# Designing a minibinder for photoactive yellow protein

The target is photoactive yellow protein from Corallococcus.

Target sequence: MESLDALIQRVDGMSELELDHLPLGMIQLDGQGRILKFNRTEASLARIQAREQIGKNFFYDVAPCTRVRQFFGLFQEGVREKKLYQTFGFVFRFAHGARHVAITLFYSDKTESVWVLVSDKKTPDAR

Starting binder sequence: SRRKRRLLRQAERQLRRAYRVARRKGASGRLRRALRLLEREVANPGSSLKRIRRRLNAAADAASDDEVHDEILLVIFILIEANNAQ

A model of the two together, with the target as the first chain:
């Protein structure tokens, strides 16, 4: 897969079919956190239907565990400043388990949206 | 449905845990009303989940303690699942 820097330069031009073939989760949010795009890679890993997520609020309706300063706070600041490109480790906590991931938040000025890139990097073997 | 009722009971147990954590930290006032509403919903299911979620969202937004905050968010997640169950 191409570098993260190369990927973020072209995500806004990618079709839903192209996004679905990426090996990482791709979610596009508007300035209020409303889901604009949600690729099949992330839908499969999260065990949900991608189409059913469009229009929902990511932070309030889909992944409430992300409502913390180091995720939601960065999102809000990035939208306000129109500037965000940060990668950090995170743990998605659900009633039935946890996913250890690397998150990249990227604000696209052209689409006035935030891309959430999700990579499951913290496997037992990857220690 | 049976799945929905199971999830509601799970949410109640989690909210009782959240309430105990919040009480130890002197921050339980916002959770008391939500717990009473959820207890009623478990006993006699109706259409109060949106009201309960609204109160829990407000409590999470107001929580200054990270542990209390995280416990409330888990309750919200379980209630989202319960609302989606048939």
């Amino acid at each position: 897969m191409e570098s993260l820097d190369a990927l973020i330069q072209r995500v806004d031009g990618m079709s839903e079919l192209e996004l679905d073939h990426l090996p990482l989760g791709m979610i596009q949010l508007d300035g209020q956190g409303r889901i604009l795009k949600f690729n099949r890679t992330e839908a499969s890993l999260a065990r949900i239907q991608a189409r059913e997520q469009i229009g929902k609020n990511f932070f309030y309706d889909v992944a409430p565990c992300t409502r913390v300063r180091q995720f939601f706070g960065l999102f809000q600041e990035g939208v306000r400043e129109k500037k965000l490109y940060q990668t950090f480790g995170f743990v998605f906590r659900f009633a039935h388990g946890a996913r250890h991931v690397a998150i990249t938040l990227f604000y696209s000025d052209k689409t006035e949206s935030v891309w959430v890139l999700v990579s499951d990097k913290k496997t037992p073997d990857a220690r | 449905s049976r799945r929905k009722r199971r999830l509601l009971r799970q949410a109640e147990r989690q909210l009782r845990r959240a309430y105990r954590v919040a009480r130890r930290k002197g921050a339980s006032g916002r959770l008391r009303r939500a717990l009473r509403l959820l207890e009623r919903e478990v006993a006699n299911p109706g259409s109060s989940l949106k009201r309960i979620r609204r109160r829990l969202n407000a409590a999470a937004d107001a929580a200054s303690d990270d542990e209390v905050h995280d416990e409330i968010l888990l309750v919200i997640f379980i209630l989202i699942e319960a609302n989606n169950a048939q």

Every structure and binding effect described here is predicted by computation, not measured.

## Around the target's Pro64 and Arg67

Design 1 gives the binder phenylalanine in place of Asp61 and serine in place of Asp66. Asp61, in helix 3, forms a salt bridge with the target's Arg67; Asp66, in helix 4, grazes the target's Arg69. Would this variant be preferred over the starting design?

Prediction: No, the starting design binds better. The variant has no reliable pose. Phenylalanine cannot pair with arginine's charge, a plausible cost, though either substitution could contribute.

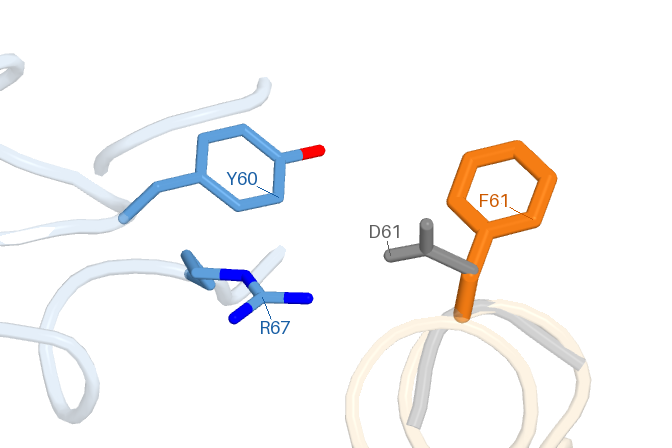
Phenylalanine in place of Asp61, overlaid on the earlier pose near the target's Tyr60 and Arg67, with the old side chain gray, the new one orange and target residues blue. Only one of the repeated predictions is pictured each time, with dashes for its possible hydrogen bonds; a bond that most other predictions lack is treated as absent in the text.

Design 2 has methionine in place of Leu73, which packs from helix 4 against the target's Pro64 and Arg67. Does it lose or gain predicted affinity?

Prediction: It loses affinity. Its placement is uncertain. Both side chains are hydrophobic, so leucine's compact, branched shape may matter.

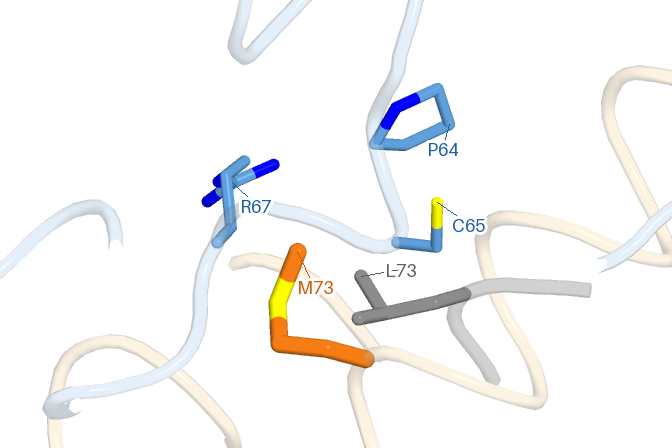
Methionine in place of Leu73, near the target's Pro64, Cys65 and Arg67.

Design 3 has valine in place of Ile80, a helix 4 residue resting on the target's Asp61 and Pro64. Does this weaken or strengthen modelled binding?

Prediction: It weakens binding. No dependable pose emerges. Valine is one carbon smaller and may fall short of this surface.

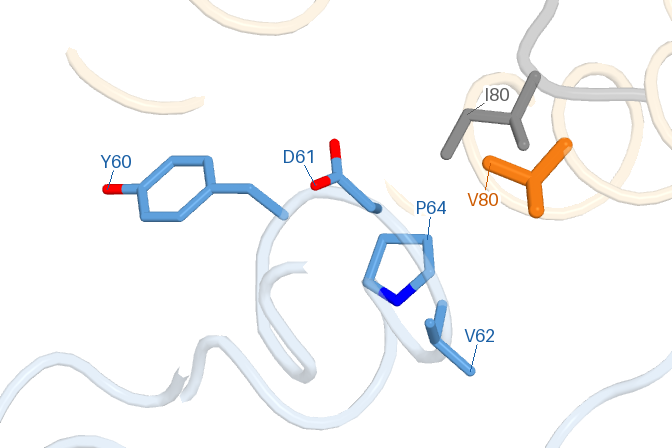
Valine in place of Ile80, near the target's Asp61 and Pro64.

Design 4 combines glutamate in place of Gln10, isoleucine in place of Val21, tyrosine in place of Asn57 and aspartate in place of Leu73. In helix 1, Gln10 brushes the target's Ala95 and Val21 has no steady contact. Asn57, in helix 3, packs on the target's Tyr60 and hydrogen-bonds to its Arg67, while Leu73 covers its Pro64 and Arg67. Would this variant be favored?

Prediction: No, the starting design binds better. The variant's position is unresolved. Burying aspartate against proline is probably costly, but that effect is not isolated.

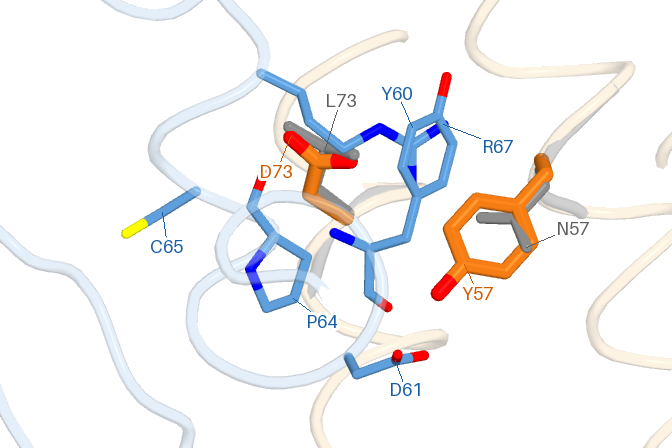
Aspartate in place of Leu73 and tyrosine in place of Asn57, overlaid on the earlier pose near the target's Tyr60, Pro64 and Arg67.

Design 5 has glutamine in place of Asn57, the partner of the target's Tyr60 and Arg67, and lysine in place of Ile78, which packs from helix 4 on the target's Ala95. Does predicted affinity fall or rise?

Prediction: It falls. The pose is again unreliable. The longer amide may misalign a hydrogen bond, or lysine may suit the nonpolar alanine poorly.

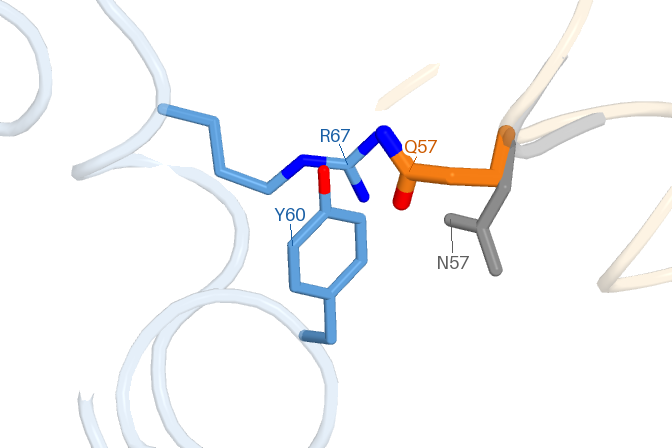
Glutamine in place of Asn57, overlaid on the earlier pose near the target's Tyr60 and Arg67.

Design 6 has arginine in place of Asn57, tyrosine in place of His69, alanine in place of Leu73 and tyrosine in place of Phe77. The first three old residues all touch the target's Arg67. Phe77, in helix 4, spans the target's Pro64, Phe94, Ala95 and His96. Is modelled binding weakened or strengthened?

Prediction: It is weakened. No clear pose results. The new arginine may repel the target's Arg67, and alanine offers little packing surface.

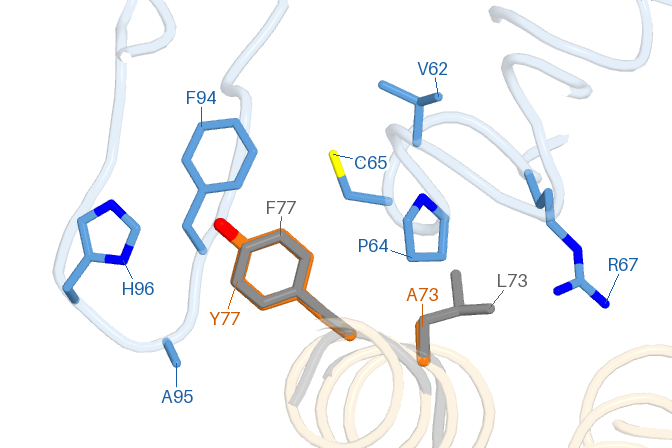
Tyrosine in place of Phe77 and alanine in place of Leu73, overlaid on the earlier pose near the target's Pro64, Arg67 and Phe94.

Design 7 has leucine in place of His69, a helix 4 residue that packs on the target's Arg67 and hydrogen-bonds to its backbone. Would this variant be preferred?

Prediction: Yes, it binds far better and becomes the best design so far. Leu69 packs on the target's Val68, and the binder's Leu74 gains contact with the target's Phe94. Nonpolar packing may be worth more than the lost hydrogen bond, and leucine also favors helices.

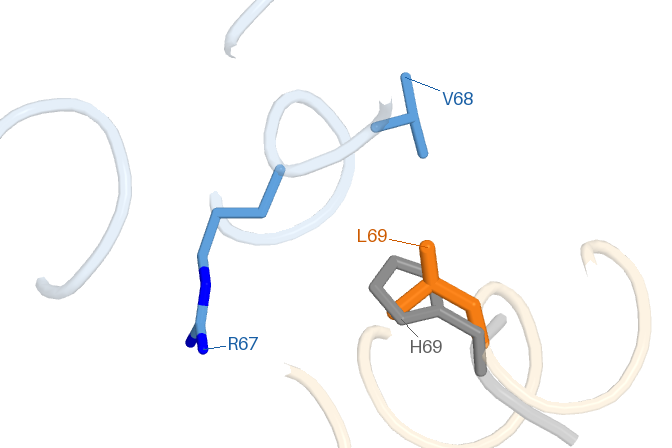
Leucine in place of His69, near the target's Arg67 and Val68.

## Toward the target's Arg93, Phe94 and Ala95

Design 8 has histidine in place of Asn57 and glutamine in place of Phe77. At this stage, Asn57 hydrogen-bonds to the target's Arg67, and Phe77 packs on its Pro64, Phe94 and Ala95. Is predicted affinity lost or gained against the best design so far?

Prediction: It is gained, and both substitutions are carried forward. His57 keeps the hydrogen bond, packs on the target's Tyr60 and bonds to that residue's backbone. Gln77 retains the target's Pro64 and Phe94. The binder's Glu81 now packs on the target's Ala95 and hydrogen-bonds to its backbone, while Leu74 loses the target's Phe94. Histidine's added contacts may help, and the slimmer glutamine may make room for Glu81; their contributions cannot be separated.

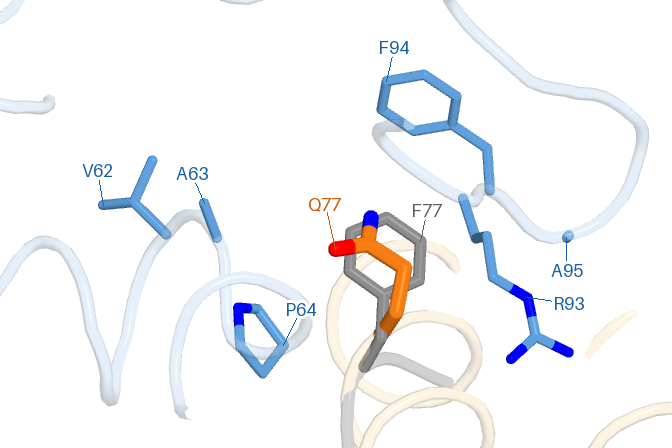
Glutamine in place of Phe77, near the target's Pro64, Phe94 and Ala95.

Design 9 has arginine in place of Glu12, glutamate in place of Leu37, isoleucine in place of Arg53 and phenylalanine in place of Leu74. The first three, in helices 1, 2 and 3, currently make no steady target contact. Leu74, in helix 4, packs on the target's Arg93. Does modelled binding weaken or strengthen?

Prediction: It strengthens, making this the best design so far, with all four substitutions kept. Phe74 packs on the target's Arg93 and Phe94, whose flat groups suit an aromatic ring. The others still lack steady contacts, but could help indirectly.

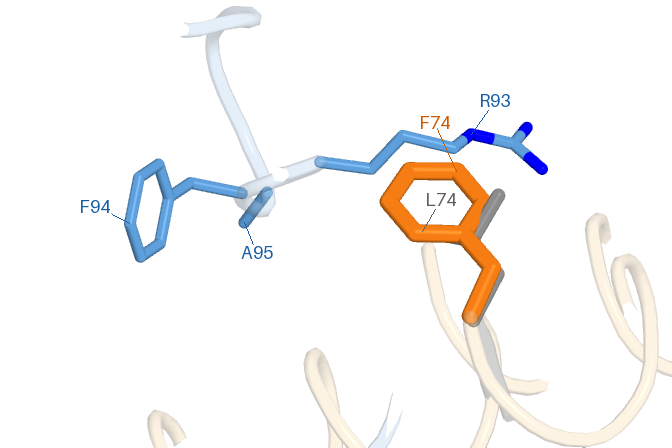
Phenylalanine in place of Leu74, near the target's Arg93, Phe94 and Ala95.

Design 10 has glutamate in place of Phe74, the ring against the target's Arg93 and Phe94. Would it be preferred over the best design so far?

Prediction: No, design 9 binds better. Glu74 only skims the target's Arg93, and the binder's Gln10 loses its packing on the target's Ala95. An opposite charge apparently cannot replace nonpolar surface here.

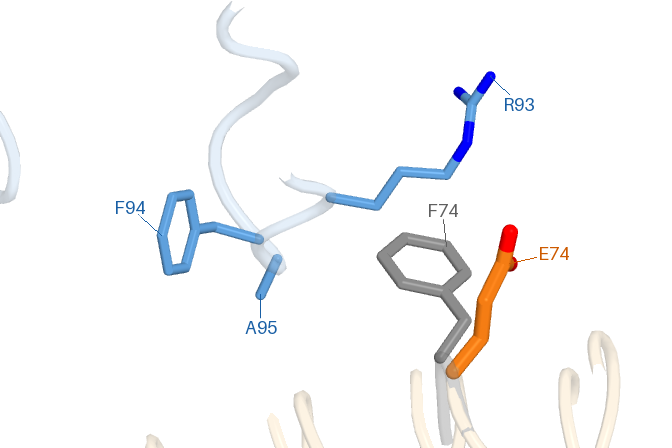
Glutamate in place of Phe74, near the target's Arg93, Phe94 and Ala95.

Design 11 has asparagine in place of Leu69, lysine in place of Phe74, methionine in place of Ile76 and asparagine in place of Gln77. Leu69 now only brushes the target's Arg67 and Val68. The other three, also in helix 4, together cover the target's Pro64, Arg93 and Phe94. Does it lose or gain predicted affinity?

Prediction: It loses a great deal. Its pose is uncertain. Lysine may repel the target's Arg93, and the shorter asparagine at 77 may pack less well.

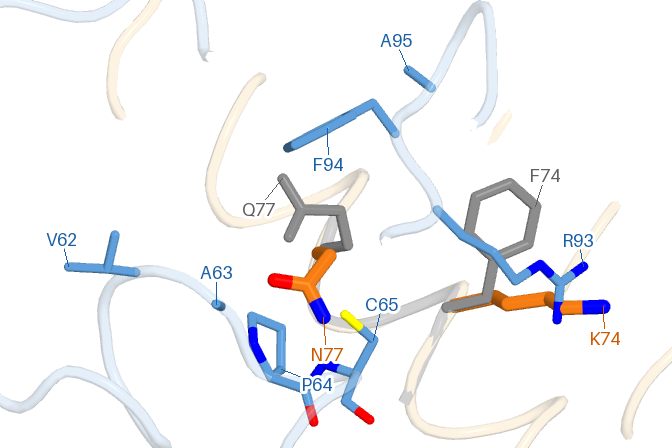
Asparagine in place of Gln77 and lysine in place of Phe74, overlaid on the earlier pose near the target's Pro64, Arg93 and Phe94.

## Across helices 3 and 4

Design 12 has tryptophan in place of Asp61, which pairs with the target's Arg67, and phenylalanine in place of Ile78, which rests on the target's Ala95. Does this weaken or strengthen modelled binding?

Prediction: It weakens binding greatly. No trustworthy pose remains. The rings may crowd the interface, and the salt bridge is no longer possible.

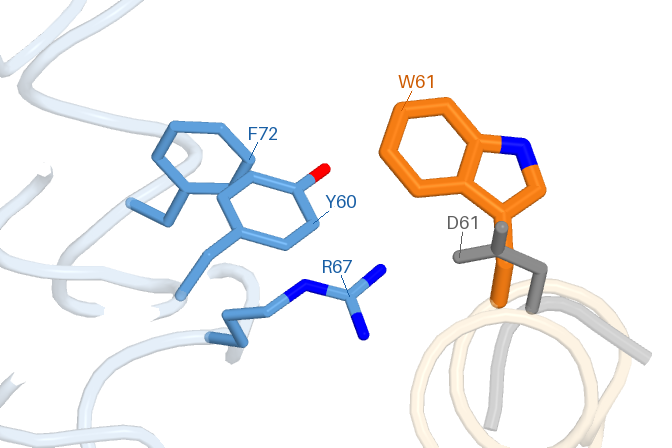
Tryptophan in place of Asp61, overlaid on the earlier pose near the target's Tyr60, Arg67 and Phe72.

Design 13 has lysine in place of Leu73, asparagine in place of Gln77, leucine in place of Ile78 and lysine in place of Ile80. Leu73, Gln77 and Ile80 surround the target's Pro64, and Ile78 touches its Ala95. Would this variant be favored?

Prediction: No, the best design so far binds far better. The variant has no settled placement. Lysines probably suit this largely nonpolar contact poorly, especially near the target's Arg67.

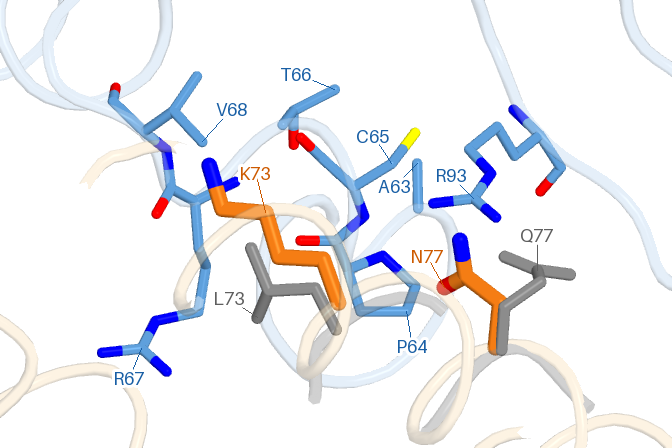
Lysine in place of Leu73 and asparagine in place of Gln77, overlaid on the earlier pose near the target's Pro64, Cys65 and Arg67.

Design 14 has leucine in place of Glu37, asparagine in place of His57, leucine in place of Phe74 and phenylalanine in place of Gln77, all starting residues. Glu37 has no steady contact; His57 engages the target's Tyr60 and Arg67, Phe74 its Arg93 and Phe94, and Gln77 its Pro64 and Phe94. Does predicted affinity fall or rise?

Prediction: It falls sharply. Asn57 retains only the bond to the target's Arg67. Leu74 keeps both partners, and Phe77 adds the target's Ala95. However, the binder's Glu81 loses that alanine, and Ile80 loses the target's Pro64. This fits the idea that a ring at 77 displaces useful neighboring contacts, without proving it.

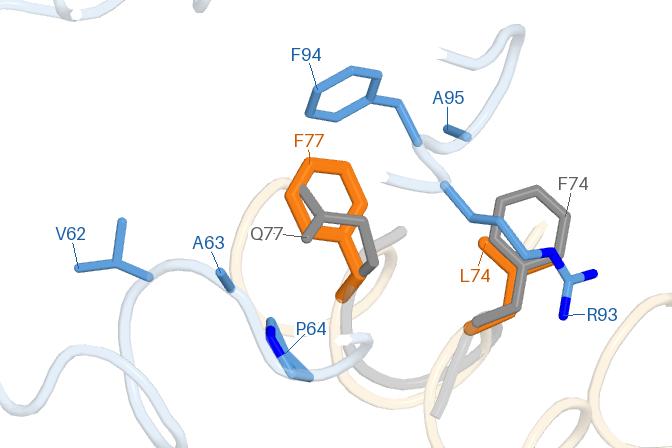
Phenylalanine in place of Gln77 and leucine in place of Phe74, near the target's Pro64, Arg93, Phe94 and Ala95.

## The target's Arg67 and its surroundings

Design 15 has serine in place of Asp61, the salt-bridge partner of the target's Arg67. Is modelled binding weakened or strengthened?

Prediction: Neither; it holds about steady, and design 9 is retained. Ser61 hydrogen-bonds to the target's Arg67, as does the backbone of the binder's His57. These bonds may compensate for the missing charge.

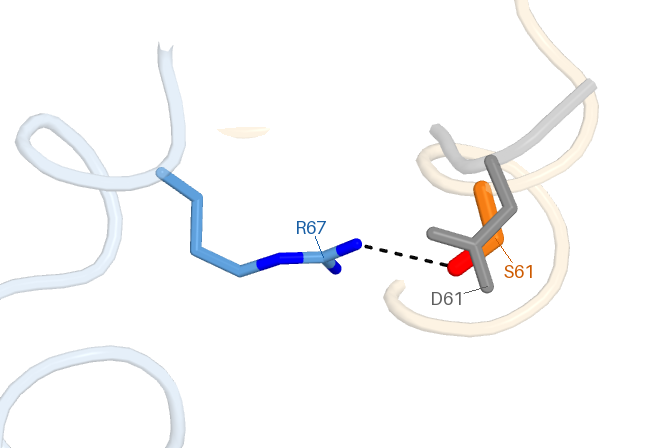
Serine in place of Asp61, beside the target's Arg67.

Design 16 has glutamine in place of the same Asp61, facing the target's Arg67. Would this variant be preferred?

Prediction: No; the two bind about equally, so Asp61 stays. Gln61 also hydrogen-bonds to the target's Arg67, suggesting that a polar partner suffices.

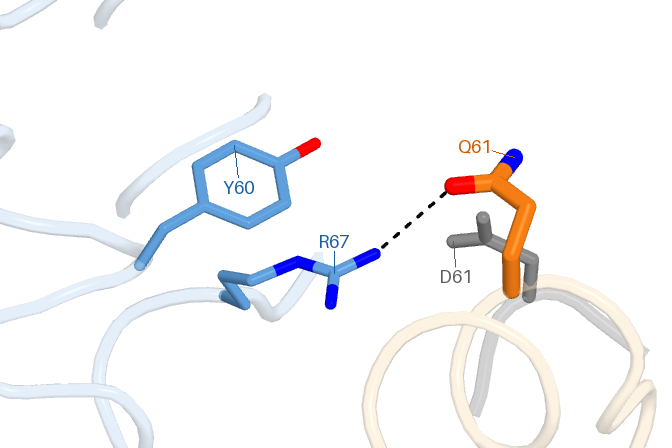
Glutamine in place of Asp61, near the target's Tyr60 and Arg67.

Design 17 has phenylalanine in place of Leu73, arginine in place of Gln77, alanine in place of Ile78 and leucine in place of Ile80. The old residues cover the target's Pro64 and its neighbors, along with its Phe94 and Ala95. Is predicted affinity lost or gained?

Prediction: Much is lost. The binder adopts a different pose: Phe73 meets the target's Asp20 and Arg40, and Arg77 its Ser44 and Leu45. Ala78 and Leu80 have no steady contacts. The reshaped helix face probably no longer fits the original site.

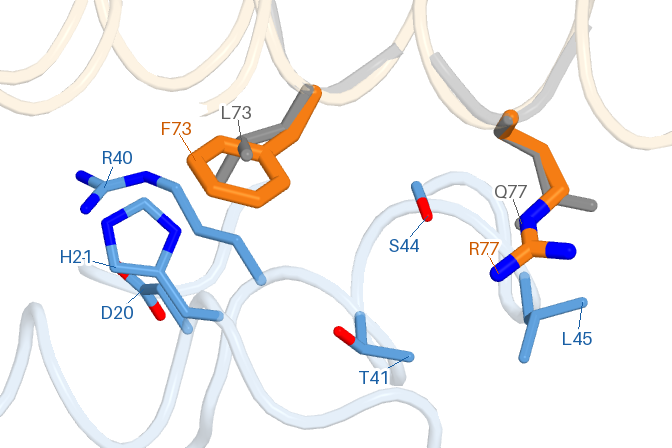
Phenylalanine in place of Leu73 and arginine in place of Gln77, with the old binder overlaid on the new pose near the target's Asp20, Arg40, Ser44 and Leu45.

Design 18 has glutamine in place of Ala60, a helix 3 residue in slight contact with the target's Arg67. Does modelled binding weaken or strengthen?

Prediction: It weakens. Gln60 gains a hydrogen bond to the target's Arg67, so the contacts do not explain the loss.

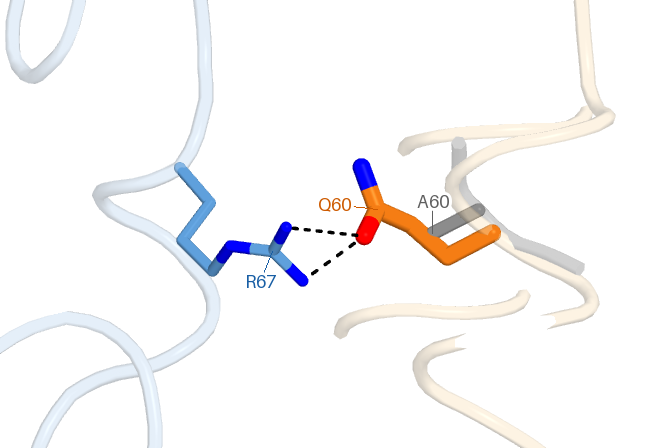
Glutamine in place of Ala60, beside the target's Arg67.

## What the target wants

Design 9 is the best overall, with a confidently modelled interface and far better predicted binding than the start. It carries the substitutions Arg12, Glu37, Ile53, His57, Leu69, Phe74 and Gln77.

Final binder sequence: SRRKRRLLRQARRQLRRAYRVARRKGASGRLRRALRELEREVANPGSSLKRIIRRLHAAADAASDDEVLDEILFVIQILIEANNAQ

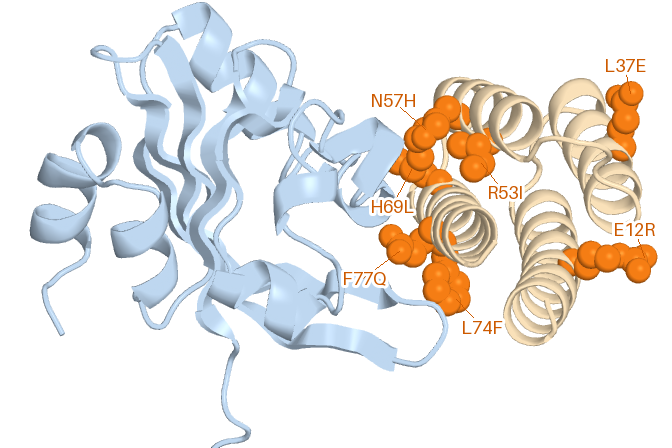
The final complex, with the target pale blue, the binder pale orange and the side chains that differ from the start as orange spheres.

The predictions favor a closely fitted helix 4, with the binder's Leu73, Ile76, Gln77 and Ile80 around the target's Pro64, Phe74 against its Arg93 and Phe94, and Ile78 on its Ala95. Leucine is much preferred to histidine at binder position 69, although its light final contacts do not fully explain why.

Polar contacts border this packing. The binder's His57, favored together with Gln77, links the target's Tyr60 and Arg67. Binder position 61 accepts aspartate, serine or glutamine as a partner for that arginine. The binder's Gln10 and Glu81 hydrogen-bond to the backbone of the target's Ala95, and its Glu71 forms a salt bridge with the target's Arg93.

In the binder, the predictions discourage glutamine at 60 and glutamate at 74, and, in the starting design, even the mild changes to methionine at 73 and valine at 80. Aromatic rings at 61 and charges at 73, 78 or 80 also look unfavorable, though these appear only alongside other substitutions.